# A nanobody against a hemerythrin domain protein

The starting design is a 124-residue nanobody that sits against a mostly helical surface of its target, a hemerythrin HHE cation binding domain protein from Eubacteriales. Every structure and every effect on binding described here is computed, not measured.

Target sequence: MNNIELLKKEHENIQRMLDVVHKASLDVLLNDQIDVDDFKKTVAFIRRYADKTHHGKEEKYLFKAMVEDLGGPAEKVIQGGMLIEHDLGRLYVSDLDEALDSFKENPSDENKLAILVAAGSYEHLLRRHIQKENDTVFTFGEKHLPQKSMEWVEEQSRAFEADSENAAEREYQLQVLKELEEKYL

Starting nanobody: EVQLVESGGGVVQPGGSLRLSCAASGFTISTASMYWYRQAAGIERELIASIFDTGGTLYADSVKGRFTISRDNSENTMYLQMNSLRAEDTGLYYCVKGPDSTDYDYDPEKHKHWGQGTLVTVSS

Structure prediction before any mutation:
């Protein structure tokens, strides 16, 4: 599996977790059922899998190569678009984590709303972000990156995947995703 | 400054038990993924147990069912309970800190911190 195929597979896993977040949010709305621990597991998946694993490889390897080797238009899309959206995702996850803590301390309608707003904002951002990457950004990189640059990206990606700690985190987070899917979907 | 100090290694007979400790300072142990590695002579270090910031655990197949990783957040200390020890468990055992969940400037060389190791010898 090449680097872009791997990143697209990771997008599928992230969208699976977004489906969990969506259903858990719907349960809050319809049934007043809030499992703070389950939402915290989605926060951990987002931080450890979607951000450190997936966005980390994008930022350090694929996007770095695209900015350095393709110049101006790629630089604008990545630095002015994709990296800003990564930072917004980090902000929304932080908002969700804080809302969960506030609700645990003081269960109220206002704190429930904060959970739903943060979760909904993250989901909406990430689904659009994934589509832009799959349809446009990855396609542009595949088409235009020099072969040597793509080989470097592939080598770095393989080393990242082979790291024992990265592999353990990936395995654990995907186990959690499967468990949450079974509970909520 | 992050520091990790392992202790509890020693000589034990096959079938015996040991409990390793990793005292942490310079960070809160519950905010990071924490790991135990072991290294036998002439072999590369092997990741054998993981405890994640959410409290979940994973084990290498070679130790699953015999070893238990845990932590005590009030003492900022991680443990490895080793039961049913075998000769092949002999080696240096290292405590390792991974990145915390909010460390956005992830660089594996900067965020990974290793203890000095504690020796476990399983022999009759």
């Amino acid at each position: 599996m090449n680097n872009i195929e791997l990143l697209k597979k990771e997008h599928e896993n992230i969208q699976r977790m977004l489906d969990v977040v969506h259903k858990a949010s719907l349960d809050v709305l319809l049934n007043d059922q809030i499992d703070v621990d389950d939402f915290k597991k989605t926060v951990a998946f987002i931080r450890r899998y979607a951000d450190k694993t997936h966005h980390g490889k994008e930022e350090k390897y694929l996007f770095k190569a695209m900015v350095e080797d393709l110049g101006g238009p790629a630089e604008k899309v990545i630095q002015g678009g994709m990296l800003i959206e990564h930072d917004l995702g980090r902000l929304y996850v932080s908002d969700l984590d804080e809302a969960l803590d506030s609700f645990k301390e003081n269960p109220s309608d206002e704190n429930k709303l904060a959970i739903l707003v943060a979760a909904g904002s993250y989901e909406h951002l990430l689904r659009r972000h994934i589509q832009k990457e799959n349809d446009t950004v990855f396609t542009f990189g595949e088409k235009h990156l020099p072969q040597k640059s793509m080989e470097w990206v592939e080598e770095q990606s393989r080393a990242f995947e082979a790291d024992s700690e990265n592999a353990a985190e990936r395995e654990y987070q995907l186990q959690v995703l499967k468990e949450l899917e079974e509970k909520y979907l | 400054e992050v520091q990790l100090v392992e202790s509890g290694g020693g000589v034990v007979q096959p079938g015996g038990s040991l409990r390793l400790s990793c005292a942490a300072s310079g960070f809160t142990i519950s905010t990071a993924s924490m790991y135990w590695y072991r290294q036998a002579a002439g072999i590369e270090r092997e990741l054998i147990a993981s405890i994640f910031d959410t409290g979940g655990t994973l084990y290498a197949d070679s130790v699953k069912g015999r070893f238990t990783i845990s932590r005590d957040n009030s003492e900022n200390t991680m443990y490895l309970q080793m039961n049913s020890l075998r000769a092949e468990d002999t080696g240096l055992y290292y405590c390792v800190k991974g990145p915390d969940s909010t460390d956005y400037d992830y660089d594996p060389e900067k965020h990974k911190h290793w203890g000095q190791g504690t020796l476990v010898t399983v022999s009759s």

Residues are numbered sequentially along each chain, not by an antibody scheme.

The nanobody covers three patches. At an acidic patch, its Y35, Y37 and K112 gather around target E165, with K112 also pairing with target D163. Nearby, F52 and L58 of CDR2 rest against target A168 and Y172. At a largely basic patch, binder D53 forms a salt bridge with target R48, the CDR3 backbone hydrogen-bonds to target R48, K52 and K60, and binder Y104 lies against target R90.

Each variant is made from the best design so far and compared with it. Its replacements carry forward only if it ranks better.

## The margins of the binding loops

Variant 1 carries S50M in CDR2 and ranks far worse. The serine only grazes target A168, and with methionine the nanobody has no reliable modelled position. There may be too little room for a long side chain.

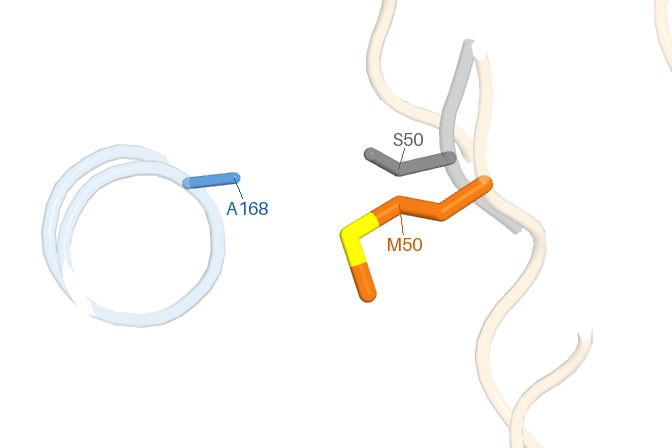
S50M beside target A168, with the old side chain in gray, the new one in orange and the target in blue. Only one of the repeated predictions is pictured each time, with dashes for its possible hydrogen bonds; the text goes by what most predictions agree on, which may be fewer bonds.

Variant 2 combines G56V, S101L and Y104W, and predicted affinity decreases sharply. Beforehand, binder G56 lies near target Y172, S101 skirts the basic patch and Y104 rests on target R90. All three replacements add bulk, so crowding is plausible, but no dependable complex is predicted that could show where.

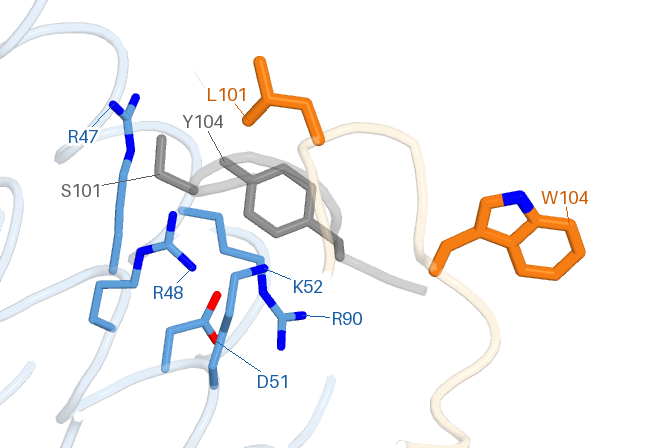
Y104W and S101L, laid onto the earlier design's pose, with target R47, R48, D51, K52 and R90.

With S33D, S101E and K112R, variant 3 is predicted to bind far worse. Its placement is uncertain, so only the old contacts offer a clue. Binder S33 hydrogen-bonds to target E169, which might repel an aspartate, although the other replacements could also contribute.

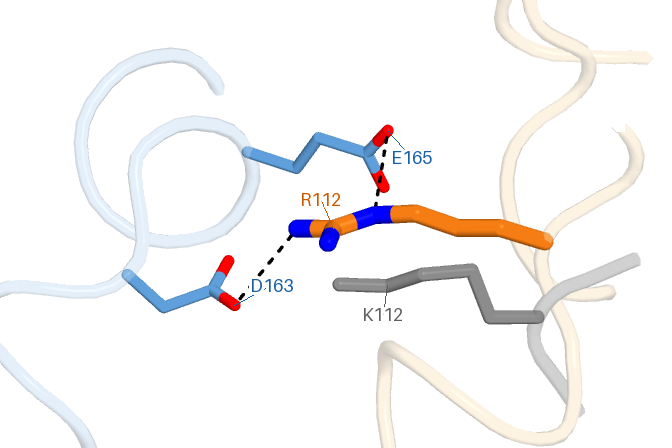
K112R with target D163 and E165.

Variant 4 makes one replacement in CDR1, T31Q, and ranks far worse. The threonine has only a glancing contact with target R48, and the glutamine variant cannot be placed with confidence. The contacts do not explain so large an effect.

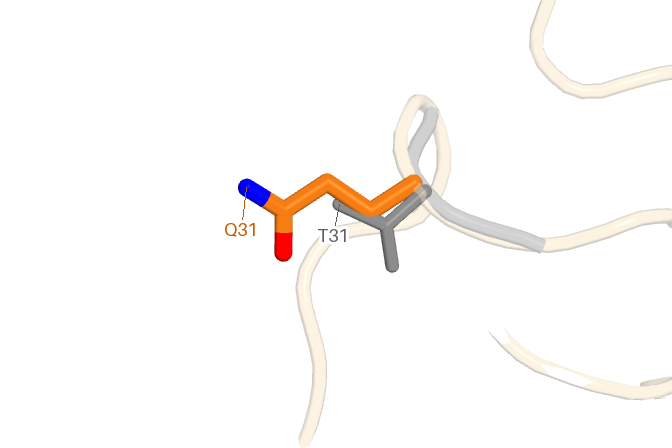
T31Q, with no target residue close enough to be drawn.

In variant 5, T54E, S101D and T102D leave predicted affinity about the same. Binder E54 keeps the hydrogen bond to target Y172, D101 gains a salt bridge to target R48 and a backbone hydrogen bond to target K52, and D102 stays peripheral. Binder D103, however, loses its backbone bond to K52. The gains and losses may cancel, and the starting design stays in place.

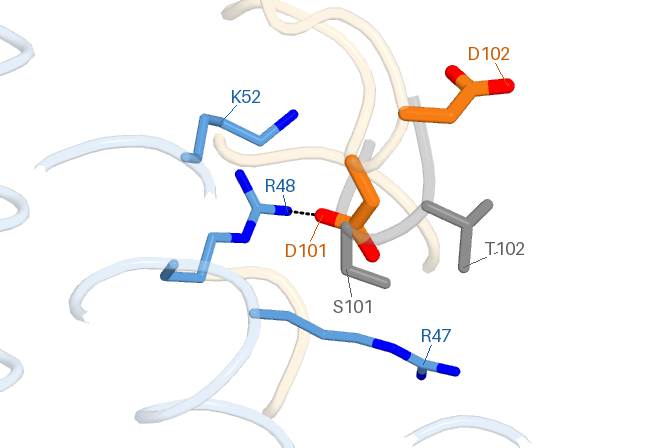
S101D and T102D with target R47, R48 and K52.

## The CDR2 flank and the interface tyrosines

Variant 6 carries L58T and ranks better. The leucine lies against target A168, E171 and Y172, which the shorter threonine hardly reaches. Elsewhere, binder L47 settles against target E165 and binder Y104 against target D51, while hydrogen bonds to target E169 and K52 are lost. A smaller, more polar residue may let the nanobody seat itself more favorably. L58T is carried forward.

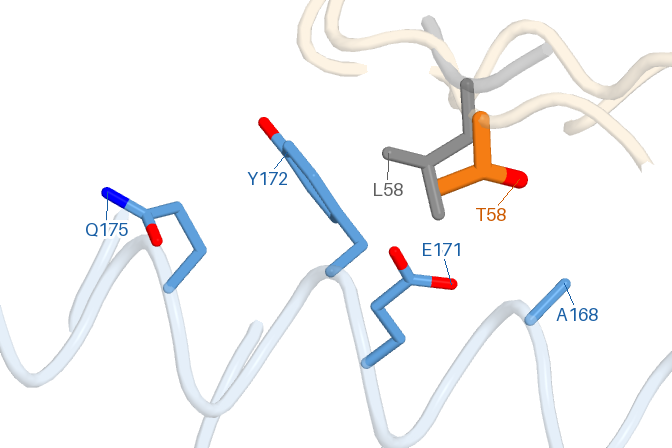
L58T with target A168, E171, Y172 and Q175.

Y35F, D100L and D107S come together in variant 7, and predicted affinity decreases. Binder F35 still contacts target E165, L100 keeps a backbone hydrogen bond to target R48, and S107 just reaches target K60. The losses appear elsewhere: binder Y104 leaves target D51, and binder Y106 loses a hydrogen bond to E165. This suggests an indirect effect on the shape of CDR3.

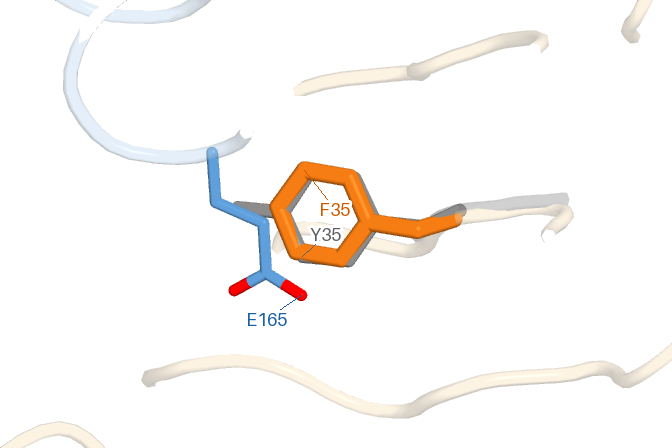
Y35F with target E165.

Variant 8, with Y35H, T54M and Y104K, ranks far worse. In the best design so far, Y35 contacts target E165, T54 hydrogen-bonds to target Y172, and Y104 lies among target R47, D51 and R90. No trustworthy arrangement emerges for the variant. Lysine near two arginines may be unfavorable, but all three patches are disturbed at once.

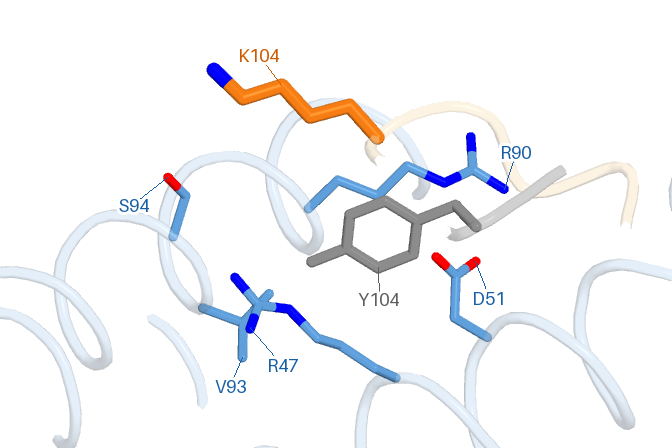
Y104K, laid onto the earlier design's pose, with target R47, D51, R90, V93 and S94.

Variant 9 introduces S50G, Y104F and P108A and is predicted to bind worse. Phenylalanine keeps the ring against target D51 and R90 but, lacking the hydroxyl, loses the hydrogen bond to target R47, along with the packing there. Alanine gives up the proline's contacts with target D163 and E165, and glycine makes no lasting contact. Any of these subtractions could matter.

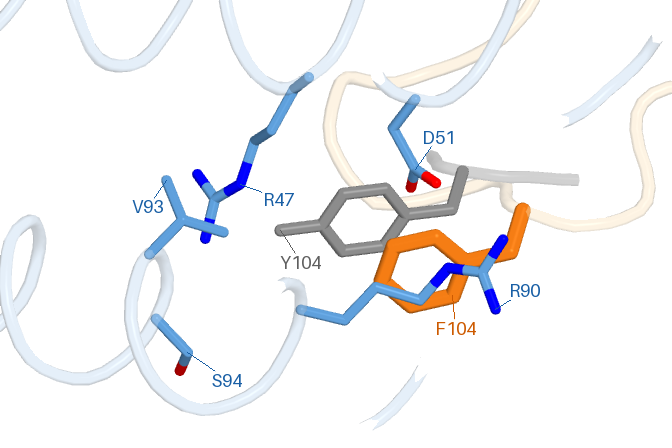
Y104F with target R47, D51, R90, V93 and S94.

## CDR3 and the charged patches

With D53E, P108R and K112R in variant 10, predicted affinity increases. Binder E53 preserves the salt bridge to target R48. Where proline offered only packing, R108 forms a salt bridge with target E165 and a hydrogen bond with target N166. R112 also pairs with E165, whereas K112 has no stable contact in the L58T design. Binder D100 and D103 regain their backbone bonds to target K52. Long, positive side chains appear to suit the acidic patch, though no replacement is tested alone. All three are kept.

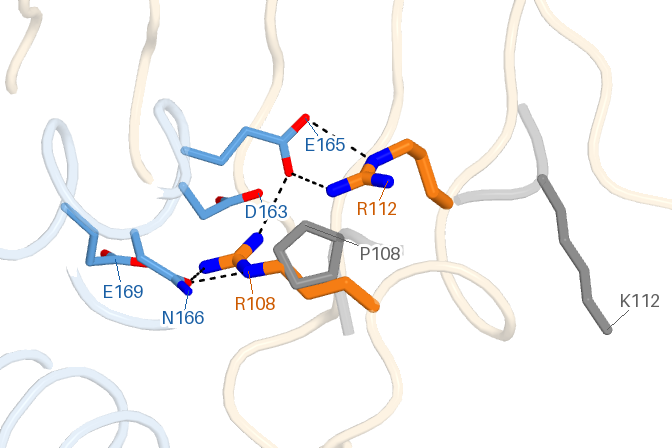
P108R and K112R with target D163, E165, N166 and E169.

Variant 11 carries S101Q, Y104Q and R108N and ranks about the same. The glutamines sit more loosely against target R47 and R90 than their predecessors. Binder N108 exchanges the salt bridge for hydrogen bonds to target K52, D163 and N166, which may compensate and suggests that a neutral polar residue can serve here. These replacements are not kept.

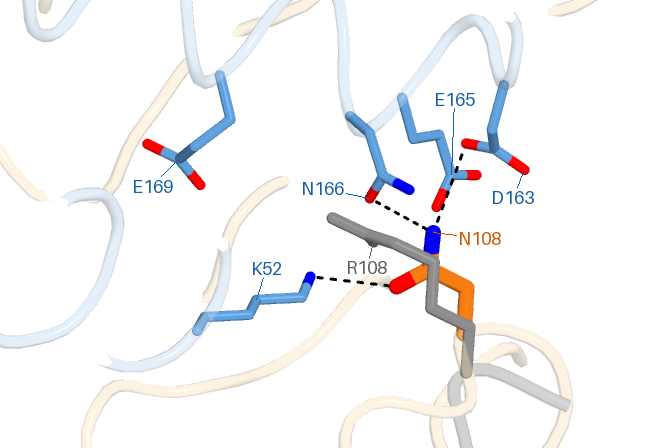
R108N with target K52, D163, E165, N166 and E169.

Variant 12 combines S33N, P99A and S101A and is predicted to bind far better. Binder residue 33 switches its hydrogen bond from target R48 to target E169. A99 retains the backbone bond to R48, and A101 lies against both target R47 and R48, where serine rested on R47 alone. Binder Y104 and Y106 gain packing against target D51, and the backbone of binder G56 bonds to target Y172.

A methyl group may fit well against the nonpolar stems of the arginines, and removing proline may let the loop relax, but the gain belongs to the set. All three replacements carry forward.

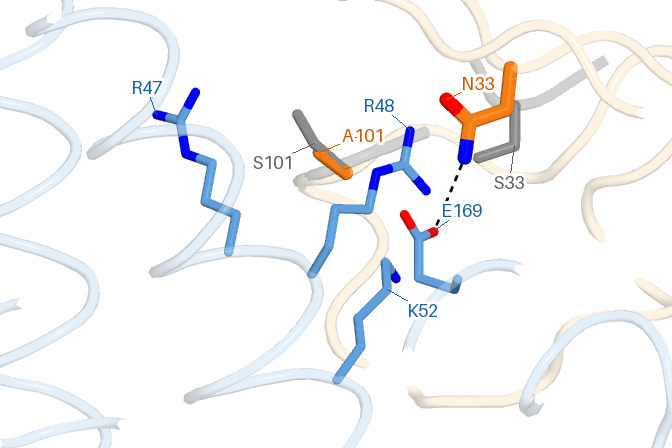
S101A and S33N with target R47, R48, K52 and E169.

## The CDR2 turn near target Y172

F52T, G55W and R112H make up variant 13, which ranks far worse. It removes the ring that covers target A168, E169 and Y172, puts a bulky residue in the turn, and replaces a salt-bridge partner of target E165 with mostly uncharged histidine. The prediction settles on no convincing complex, and these possible causes cannot be separated.

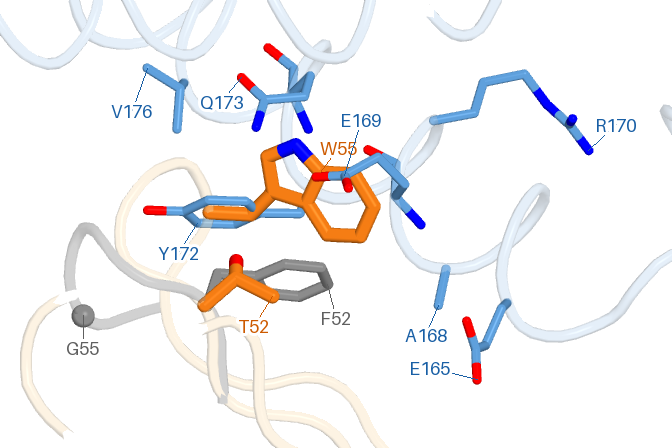
G55W and F52T, laid onto the earlier design's pose, with target residues including E165, A168, E169 and Y172.

Variant 14 has G55S alone, and predicted affinity is essentially unchanged. Serine, like glycine, only brushes target Y172, so the position seems to tolerate a small side chain without profiting from it. Glycine stays.

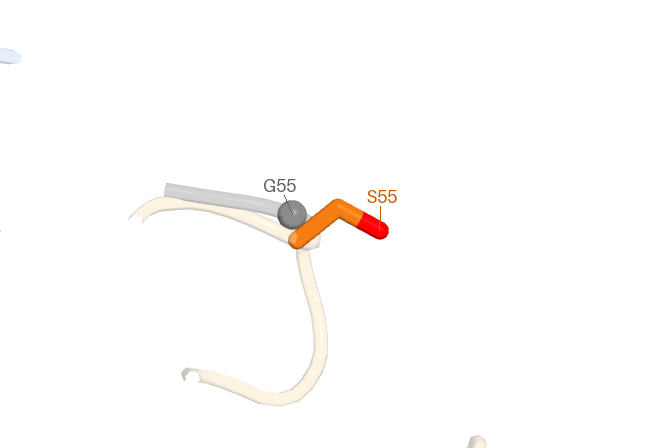
G55S, with no target residue near enough to be shown.

## CDR1 and CDR3 across the target helices

In variant 15, N33D, A101E and R108P decrease predicted affinity steeply. Binder D33 forms a salt bridge with target R48 but sits close to the like charge of target E169, the asparagine's former partner. E101 loses the alanine's packing, and P108 loses the salt bridges to target D163 and E165. The nanobody shifts, giving up backbone bonds to target R48, K52 and Y172. Its new contacts apparently cannot make up the difference.

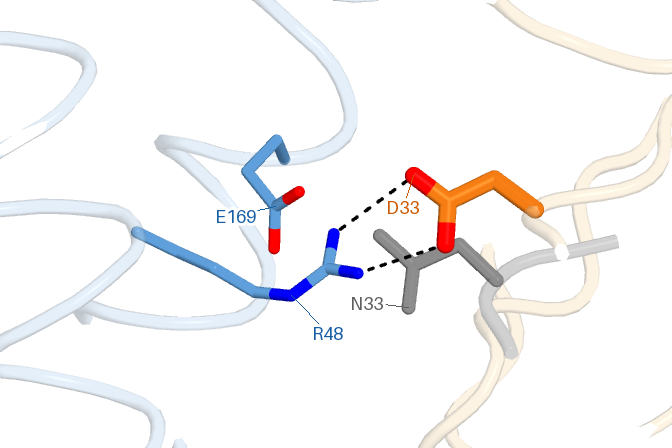
N33D with target R48 and E169.

Variant 16 makes the single replacement A101V and ranks far worse. Valine keeps contact with target R48 but not R47. Along the loop, binder T102 also leaves R47, D103 loses its backbone bond to target K52, and Y106 loses its hydrogen bond to target D51. Since aspartate and glutamine are tolerated here in earlier combinations, the trouble may be branching next to the backbone in this closely fitted loop, more than size alone.

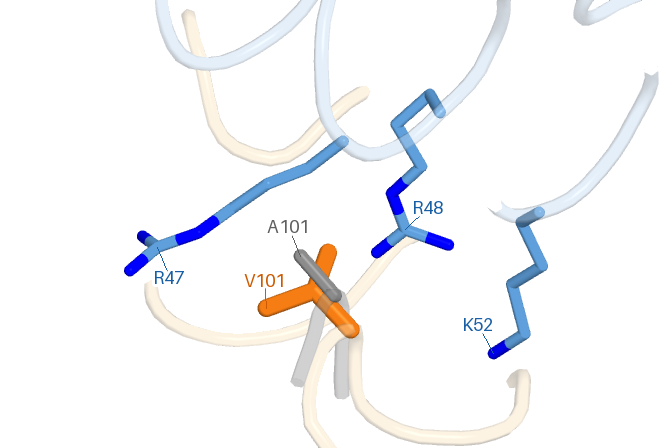
A101V with target R47, R48 and K52.

Variant 17, carrying Y104K, Y106Q and R108H, is predicted to bind worse. Binder Y106 hydrogen-bonds to target D51 and R90 and spreads across target K52, G56, E59 and K60, whereas glutamine retains only the K60 contact. K104 scarcely reaches R90, and H108 trades the arginine's salt bridges for a hydrogen bond to target N166. Lost aromatic packing and lost charge pairing may both contribute.

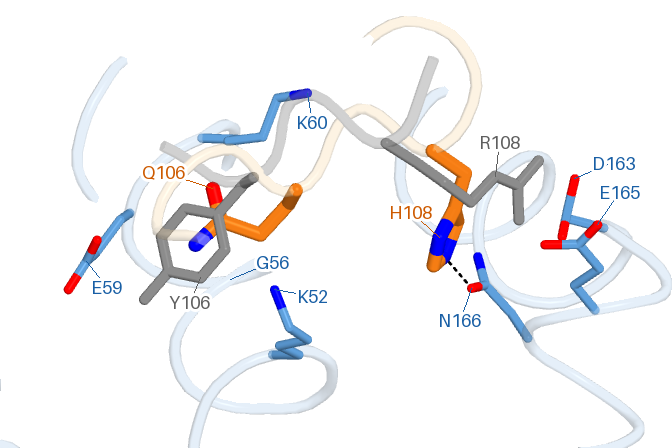
Y106Q and R108H with target K52, G56, E59, K60, D163, E165 and N166.

With N33G, D103K and R108S, variant 18 ranks far worse. Glycine loses the hydrogen bond to target E169, K103 loses the backbone bond to target K52, and S108 no longer engages the acidic patch. Binder F52 also slips off target A168. The cost probably reflects several attachments loosening together.

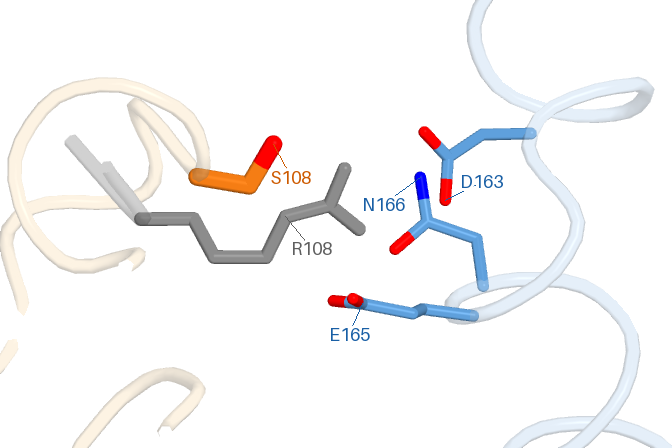
R108S with target D163, E165 and N166.

## The complete interface

The best design overall is variant 12, which differs from the start by S33N, D53E, L58T, P99A, S101A, P108R and K112R. It is predicted to bind far better than the starting nanobody, and its interface is modelled with confidence.

Final nanobody: EVQLVESGGGVVQPGGSLRLSCAASGFTISTANMYWYRQAAGIERELIASIFETGGTTYADSVKGRFTISRDNSENTMYLQMNSLRAEDTGLYYCVKGADATDYDYDREKHRHWGQGTLVTVSS

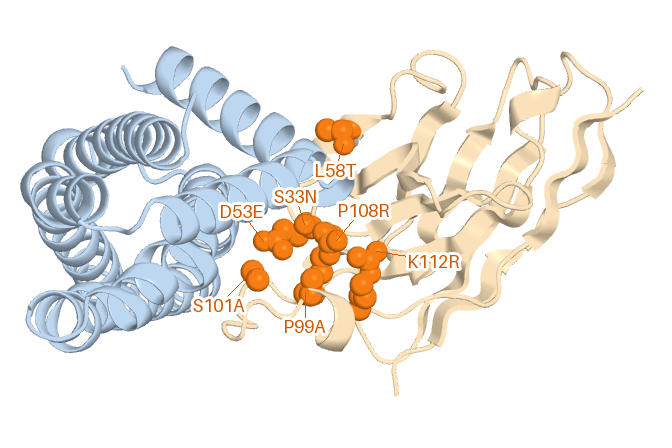
The whole final complex, with the target in pale blue, the binder in pale orange and the side chains that differ from the start as orange spheres.

At the target's acidic patch, the predictions favor positive charges and hydrogen-bond donors. Binder R108 and R112 join Y35 and Y37 around target E165, and binder N33 reaches target E169. Asparagine may also serve at binder position 108.

At the basic patch, they favor a close fit of CDR3, whose backbone bonds to target R48 and K52. Alanine at binder position 101 is strongly preferred to valine, tyrosines at 104 and 106 supply broad packing, and an acidic residue at 53 pairs with target R48. Adding more negative charge to the loop brings no predicted gain in the combinations tried.

Around target Y172, the favored arrangement has an aromatic ring at binder position 52, a hydrogen-bonding side chain at 54, small residues at 55 and 56, and threonine in preference to leucine at 58.

The clearest replacements to avoid are T31Q, S50M and A101V, each of which alone greatly decreases predicted affinity. Aspartate at binder position 33, glutamate at 101 and lysine at 104 also look unfavorable, though they appear only in combinations. Overall, the predictions favor a binder that offers long, polar side chains to the acidic patch, keeps its aromatic contacts and stays compact where its loops pass close to the target's helices.